# Fitting a minibinder to an antirestriction protein

The surface our binder covers is mostly helix, edged by loops, with exposed hydrophobic side chains lying among charged ones. It belongs to an antirestriction protein from Burkholderiaceae, and the binder is a 63-residue minibinder.

Here is the target: MNEVNAVAVAVTSSVVPDRQREGFFPRHLGRYFLQGEGMMFDWARRLSVDYNGGSWTFFDLSNGGFFAAPDHHGNFHVEWNLNSFIGDLPAESFGIVVTLFALCHLAELTSDDAIIERFHLLREFALTHKDAAQIFRAID

And here is the starting design: GPRYTLEELPKKFEHYVEESDDGKRLVWVNYDRKKNTYYEYTFDLEDGLWVLVDERARPRQKP

Modelled complex:
Amino acid sequence: MNEVNAVAVAVTSSVVPDRQREGFFPRHLGRYFLQGEGMMFDWARRLSVDYNGGSWTFFDLSNGGFFAAPDHHGNFHVEWNLNSFIGDLPAESFGIVVTLFALCHLAELTSDDAIIERFHLLREFALTHKDAAQIFRAID
Amino acid sequence: GPRYTLEELPKKFEHYVEESDDGKRLVWVNYDRKKNTYYEYTFDLEDGLWVLVDERARPRQKP
């Protein structure tokens, strides 16, 4: 099914420079920035035995959204029991999935409009991602 | 507490966090890498100036 409804500008991502990292979660998540950061790490642990902490790369999206991905050179094996997903995701796709889980969880807890918006903005980016099929199965 | 103009805030504080719905409260944070802690500063708008009314340490969770 073709859902083309208007001329669409592709959502792009850009890496957040090191000197701007400490402002990343504050400017996206406002007062909930520490809870959101913690949820990212907690969801990564829940979703993959291959996540063992470490640094992340932060990405801003051209539509105002964001995601983060662990710095890792291999795939993450992902299992989520509630939707029966099992799959291997490269670090960027894993980061998008983790961020979507964290944003959904934080939005449910807070009902915050900015957090709800960030979920939809990241979802918009994910629709045209090369790994969209796996990402959308993982978050289903 | 200390009073600031809006222009002075980004010169003294590192990262903007939020503005209240009525526009009369701002929150900024500074990050202390040695302690892995954000110091959160809350400002109320009084007579055209932003007055520091709260300072709070917020330790950061490690990945």

The binder meets this surface with four strands and a C-terminal tail. Its strands cover the target from Glu22 to Leu34, while the tail runs past Glu37 toward Phe41. We compare each variant with the template, meaning the best design so far. Every structure and every effect on binding comes from computation, with no experiment behind it.

## 1. E18K, R58M and R60I

This variant shows sharply reduced predicted binding. In the template, binder Glu18 forms a salt bridge with target Arg31, binder Arg60 forms another with target Glu37, and both mutated arginines lie against target Leu34. The variant cannot be placed reliably. Reversing one charge and removing its counterpart in the other bridge could explain that, but we cannot divide the blame among the mutations.

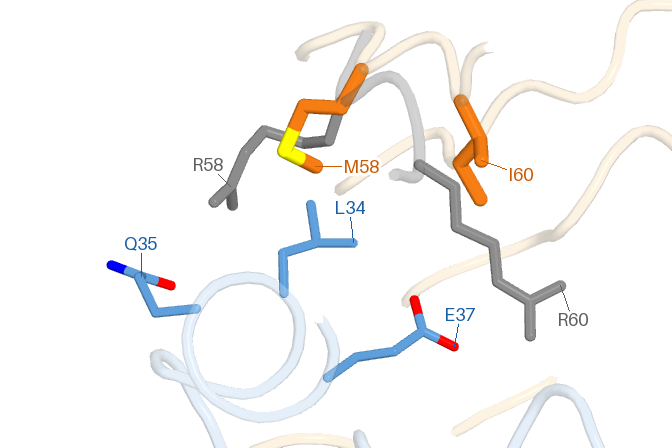
R60I and R58M overlaid on the template's pose near Leu34, Gln35 and Glu37, with old side chains gray, new ones orange and target residues blue. Only one of the repeated predictions is pictured each time, with dashes for its possible hydrogen bonds; a bond that most other predictions lack is treated as absent in the text.

## 2. V17L

For V17L, predicted binding is lower. Valine, in the binder's first strand, rests on target Gly30. Leucine keeps that contact and also reaches Pro26, Arg31 and Phe33. So touching more of the target does not guarantee a better design. Perhaps the shorter, beta-branched valine suits the strand better, though the contacts alone don't explain the loss.

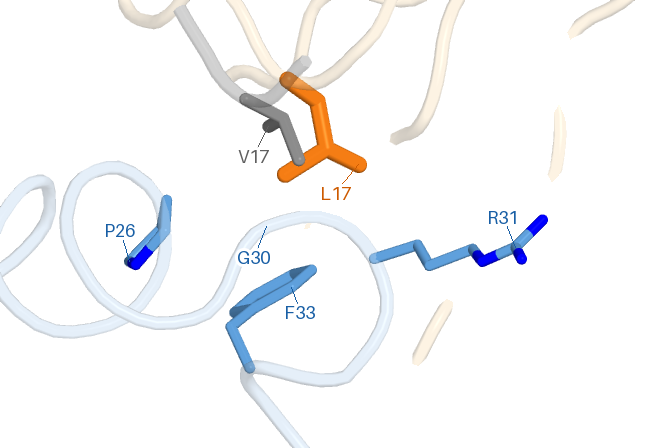
V17L with target Pro26, Gly30, Arg31 and Phe33.

## 3. E40R, R60K and Q61E

Predicted engagement of the target falls steeply, and no dependable complex emerges. In the template, binder Glu40 just grazes target Phe33, Arg60 pairs with target Glu37, and Gln61 lies against target Phe41. Lysine keeps the charge at 60 but has less reach, while glutamate at 61 brings negative charge toward an acidic stretch of helix. Either might contribute, as might the charge reversal at 40.

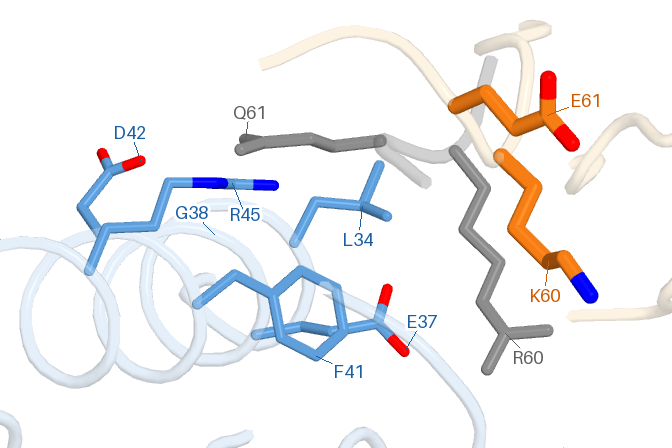
R60K and Q61E overlaid on the template's pose near target Leu34, Glu37, Gly38, Phe41, Asp42 and Arg45.

## 4. Y31F, Y38Q and P59V

Here, predicted recognition of the target is far poorer than in the template. Binder Tyr38 normally hydrogen-bonds to the backbone of target Glu22 and nestles against that residue, Phe33 and Leu34. Binder Tyr31 also touches Glu22, and Pro59 only brushes Leu34. Losing the ring at 38 is a plausible cause, but with the mutations combined and no reliable placement, it is only a suspicion.

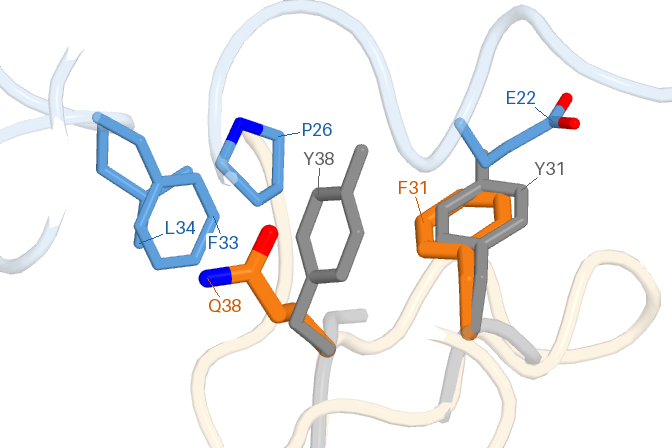
Y38Q and Y31F overlaid on the template's pose near target Glu22, Pro26, Phe33 and Leu34.

## 5. R58M

The predicted outcome for R58M is a large gain, and this variant becomes the template. Arginine in the binder's fourth strand lay against target Leu34; methionine touches both Leu34 and Phe33. A flexible, uncharged side chain probably suits this hydrophobic pair better. Elsewhere, binder Glu18 adds a hydrogen bond to the backbone of target Arg31, while binder Gln61 leaves Phe41.

Now think back to variant 1, which also contained R58M. Its trouble evidently involves E18K, R60I or both.

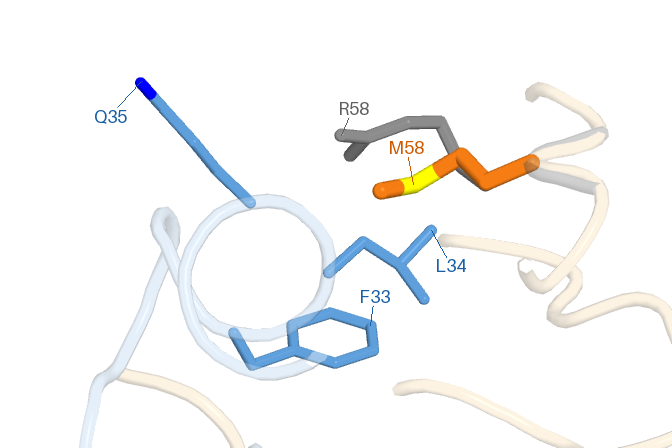
R58M with target Phe33, Leu34 and Gln35.

## 6. Y38L

Introducing Y38L is predicted to lower binding drastically, leaving no trustworthy picture of the complex. Leucine is hydrophobic, but it has neither tyrosine's broad ring to set against target Phe33 and Leu34 nor its hydroxyl to offer the Glu22 backbone. Together with variant 4, this suggests that binder position 38 needs the ring, the hydroxyl or both.

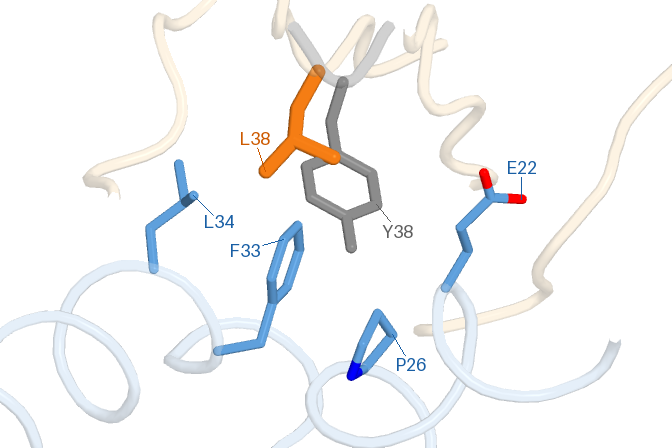
Y38L with target Glu22, Pro26, Phe33 and Leu34.

## 7. P2K, Y41F and Q61R

This variant shows improved predicted binding, and all three mutations go into the template. Binder positions 2 and 41 have no consistent contact with the target before or after. At 61, glutamine was hydrogen-bonded to the backbone of target Leu34. Arginine instead lies against Gly38, bonds to its backbone and forms a salt bridge with Asp42, despite the nearby positive charge of target Arg45. Binder Pro63 also gains a backbone hydrogen bond to Arg45.

Better anchoring of the tail is the natural reading, although Q61R is not tested alone.

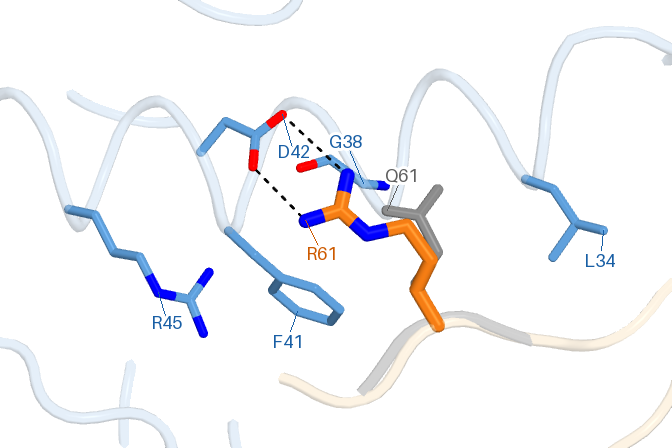
Q61R with target Leu34, Gly38, Phe41, Asp42 and Arg45.

## 8. R60E, R61D and P63S

For this combination, predicted binding is much lower, and the binder finds no convincing position. The template's arginines pair with target Glu37 and Asp42, so acids in their place would probably turn attraction into repulsion. Serine also replaces the proline ring that rests on target Phe41 and Gly54, and we cannot separate that effect here.

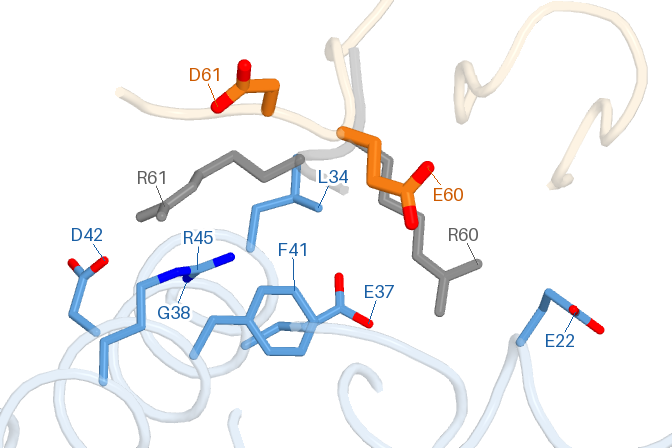
R60E and R61D overlaid on the template's pose near target residues including Glu37, Phe41 and Asp42.

## 9. R61F

Engagement of the target is predicted to drop severely, and the placement becomes uncertain. You might expect a ring to do well near target Phe41. But phenylalanine can make neither arginine's salt bridge to Asp42 nor its hydrogen bond to the Gly38 backbone. This position seems to favor a hydrogen-bond donor, as glutamine and arginine both are.

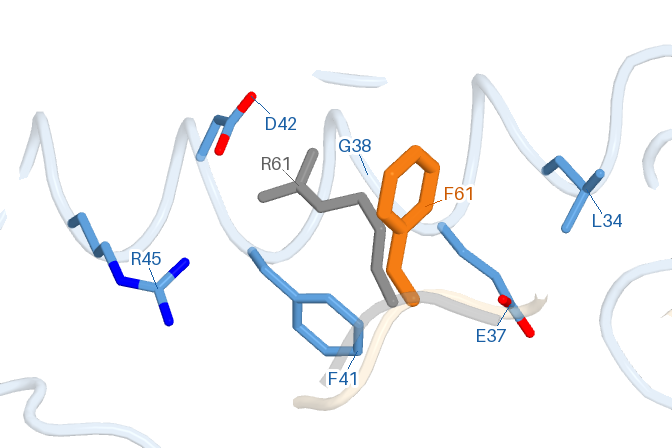
R61F with target Leu34, Glu37, Gly38, Phe41, Asp42 and Arg45.

## 10. R60Y

In the R60Y variant, modelled recognition is far poorer than in the template, with no reliable arrangement of the two chains. Binder Arg60 lies along target Leu34 and Glu37 and pairs with the latter's charge. Tyrosine offers bulk but no charge. Since the lysine-containing variant also fared badly, arginine's shape may matter too, though that variant carried other mutations.

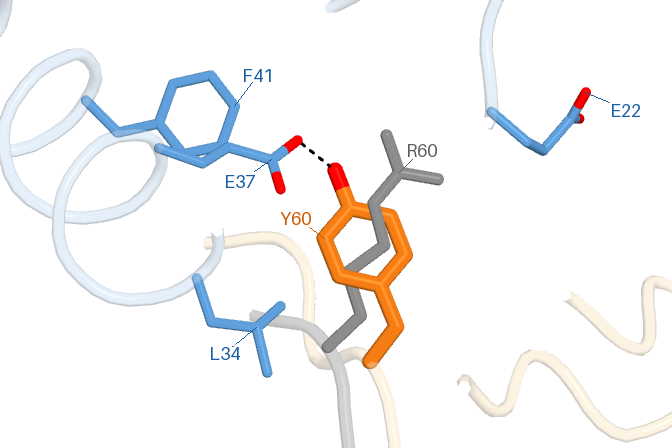
R60Y with target Glu22, Leu34, Glu37 and Phe41.

## 11. Y16M

The computed outcome for Y16M is a loss of binding. Binder Tyr16 only skims target Pro26 and Arg27, and methionine makes no lasting contact. Its neighbors adjust: binder His15 and Val17 pick up target Pro26, and Val17 bonds backbone to backbone with Arg31. Meanwhile, binder His15 and Tyr38 lose their packing against Glu22, and Glu18 loses its hydrogen bond to the Arg31 backbone. The tyrosine may help by holding the first strand in position.

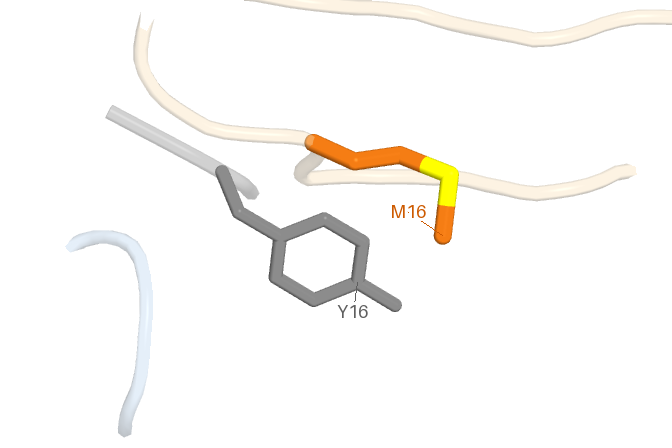
Y16M, with no target residue near enough to be drawn.

## 12. H15N, Y16W and M58F

Introducing these mutations is expected to weaken binding greatly, and the complex cannot be modelled with confidence. Asparagine removes the histidine ring that covers target Glu22 and Gly23, tryptophan enlarges its neighbor, and rigid phenylalanine replaces the methionine fitted against target Phe33 and Leu34. Any of these could disturb the fit.

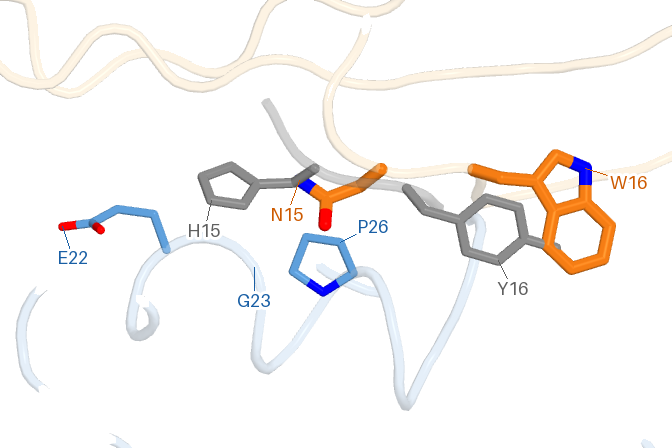
H15N and Y16W with target Glu22, Gly23 and Pro26.

## 13. P63A

The P63A variant shows essentially unchanged predicted binding, so the template keeps proline. Alanine at the binder's last position gives up target Gly54 but still touches Phe41 and retains the backbone hydrogen bond to Arg45. That bond needs no particular side chain, which may explain the tolerance.

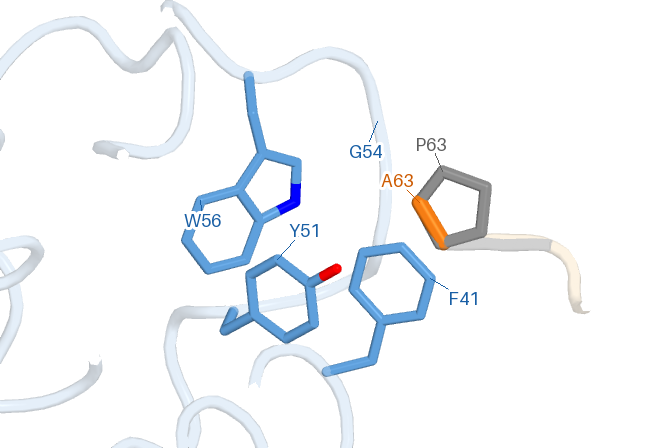
P63A with target Phe41, Tyr51, Gly54 and Trp56.

## 14. Y31R, R60N and K62W

For this variant, predicted binding is far lower, and no credible complex forms. Asparagine at binder position 60 cannot keep the salt bridge to target Glu37. Arginine replaces a ring lying against target Glu22, and bulky tryptophan replaces a lysine that hardly meets target Phe41. The result fits what we have seen at 60, without isolating it.

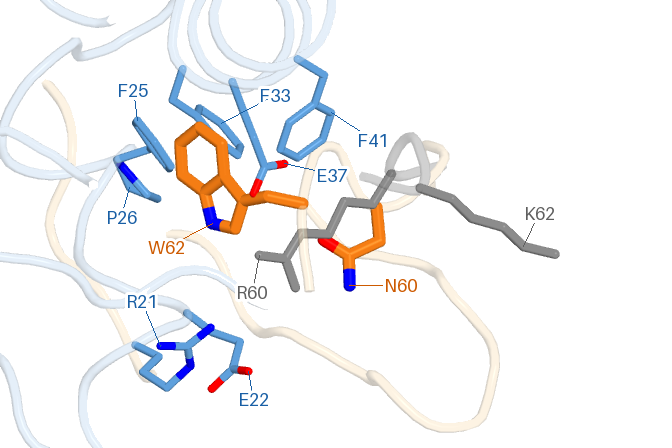
K62W and R60N overlaid on the template's pose near target residues including Phe25, Glu37 and Phe41.

## 15. Y31F, P59E and R60H

Predicted engagement weakens markedly. Binder Phe31 still touches target Glu22, and Glu59 brushes Leu34 as proline did. His60 touches and hydrogen-bonds to Glu37, but the salt bridge and the Leu34 contact are gone. Further along the tail, Arg61 lets go of target Gly38, and Pro63 gains Trp56 but loses its bond to Arg45. The shorter side chain at 60 may unsettle the tail, though the other mutations could contribute.

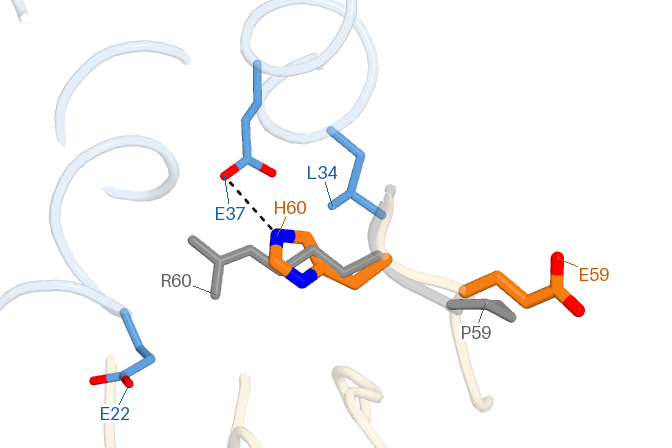
R60H and P59E with target Glu22, Leu34 and Glu37.

## 16. K62I

With K62I, predicted recognition is much poorer than in the template. Lysine scarcely reaches target Phe41, whereas isoleucine settles among target Phe25, Glu37, Met40, Phe41, Trp56 and Phe58. That sounds attractive, but the whole binder moves. Its His15 trades Glu22 and Gly23 for Pro26 and Phe33, and its Val17 trades Gly30 for Phe33. The new hydrophobic contact apparently comes at the expense of the first strand's fit.

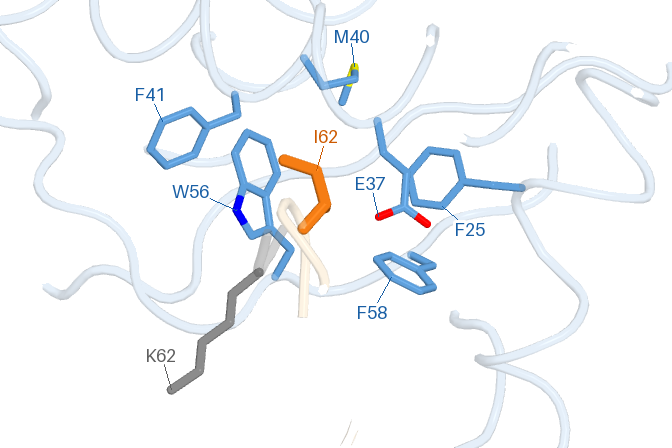
K62I with the old binder overlaid on the new pose, near target Phe25, Glu37, Met40, Phe41, Trp56 and Phe58.

## 17. V29I

The predicted outcome for V29I is a large loss. Both side chains, in the binder's second strand, touch target Pro26 and Phe33. Yet binder His15 loses target Glu22, and Glu18 loses its hydrogen bond to the Arg31 backbone. The added carbon may crowd a snug spot, although these modest changes don't fully explain so large a drop.

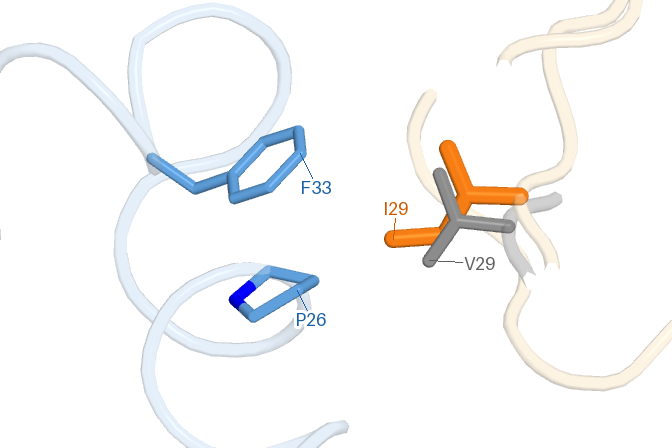
V29I with target Pro26 and Phe33.

## The design we end with

The best design is variant 7, carrying P2K, Y41F, R58M and Q61R. It is confidently placed and predicted to bind far better than the starting design.

Here is its sequence: GKRYTLEELPKKFEHYVEESDDGKRLVWVNYDRKKNTYYEFTFDLEDGLWVLVDERAMPRRKP

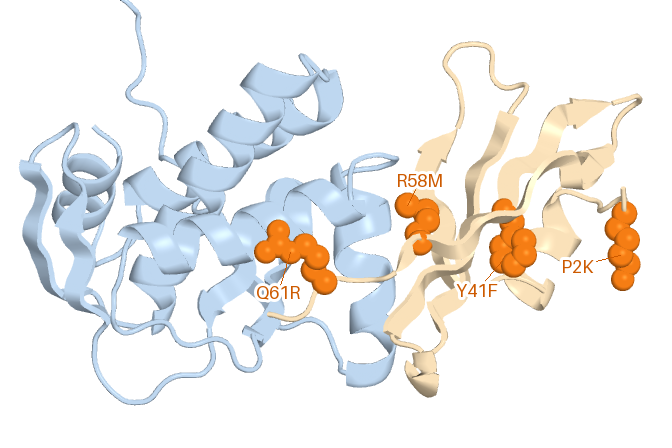
The final complex, with the target pale blue, the binder pale orange and side chains that differ from the start as orange spheres.

So what does this target want? At the center, the predictions favor close hydrophobic cover for target Phe33 and Leu34: flexible methionine at binder position 58, compact valine at 29, and tyrosine at 38, which also bonds to the Glu22 backbone. Along the first strand, they favor keeping His15, Tyr16 and Val17, with Glu18 facing target Arg31, although His15 and Glu18 are changed only in combinations.

In the tail, they favor arginines at 60 and 61, paired with target Glu37 and Asp42, while position 63 accepts proline or alanine. They disfavor acids or aromatic rings in place of those arginines, larger side chains at 17 and 29, and a hydrophobic residue at 62 that draws the binder out of position. In these models, an extra contact is of little use if it disturbs the fit already there.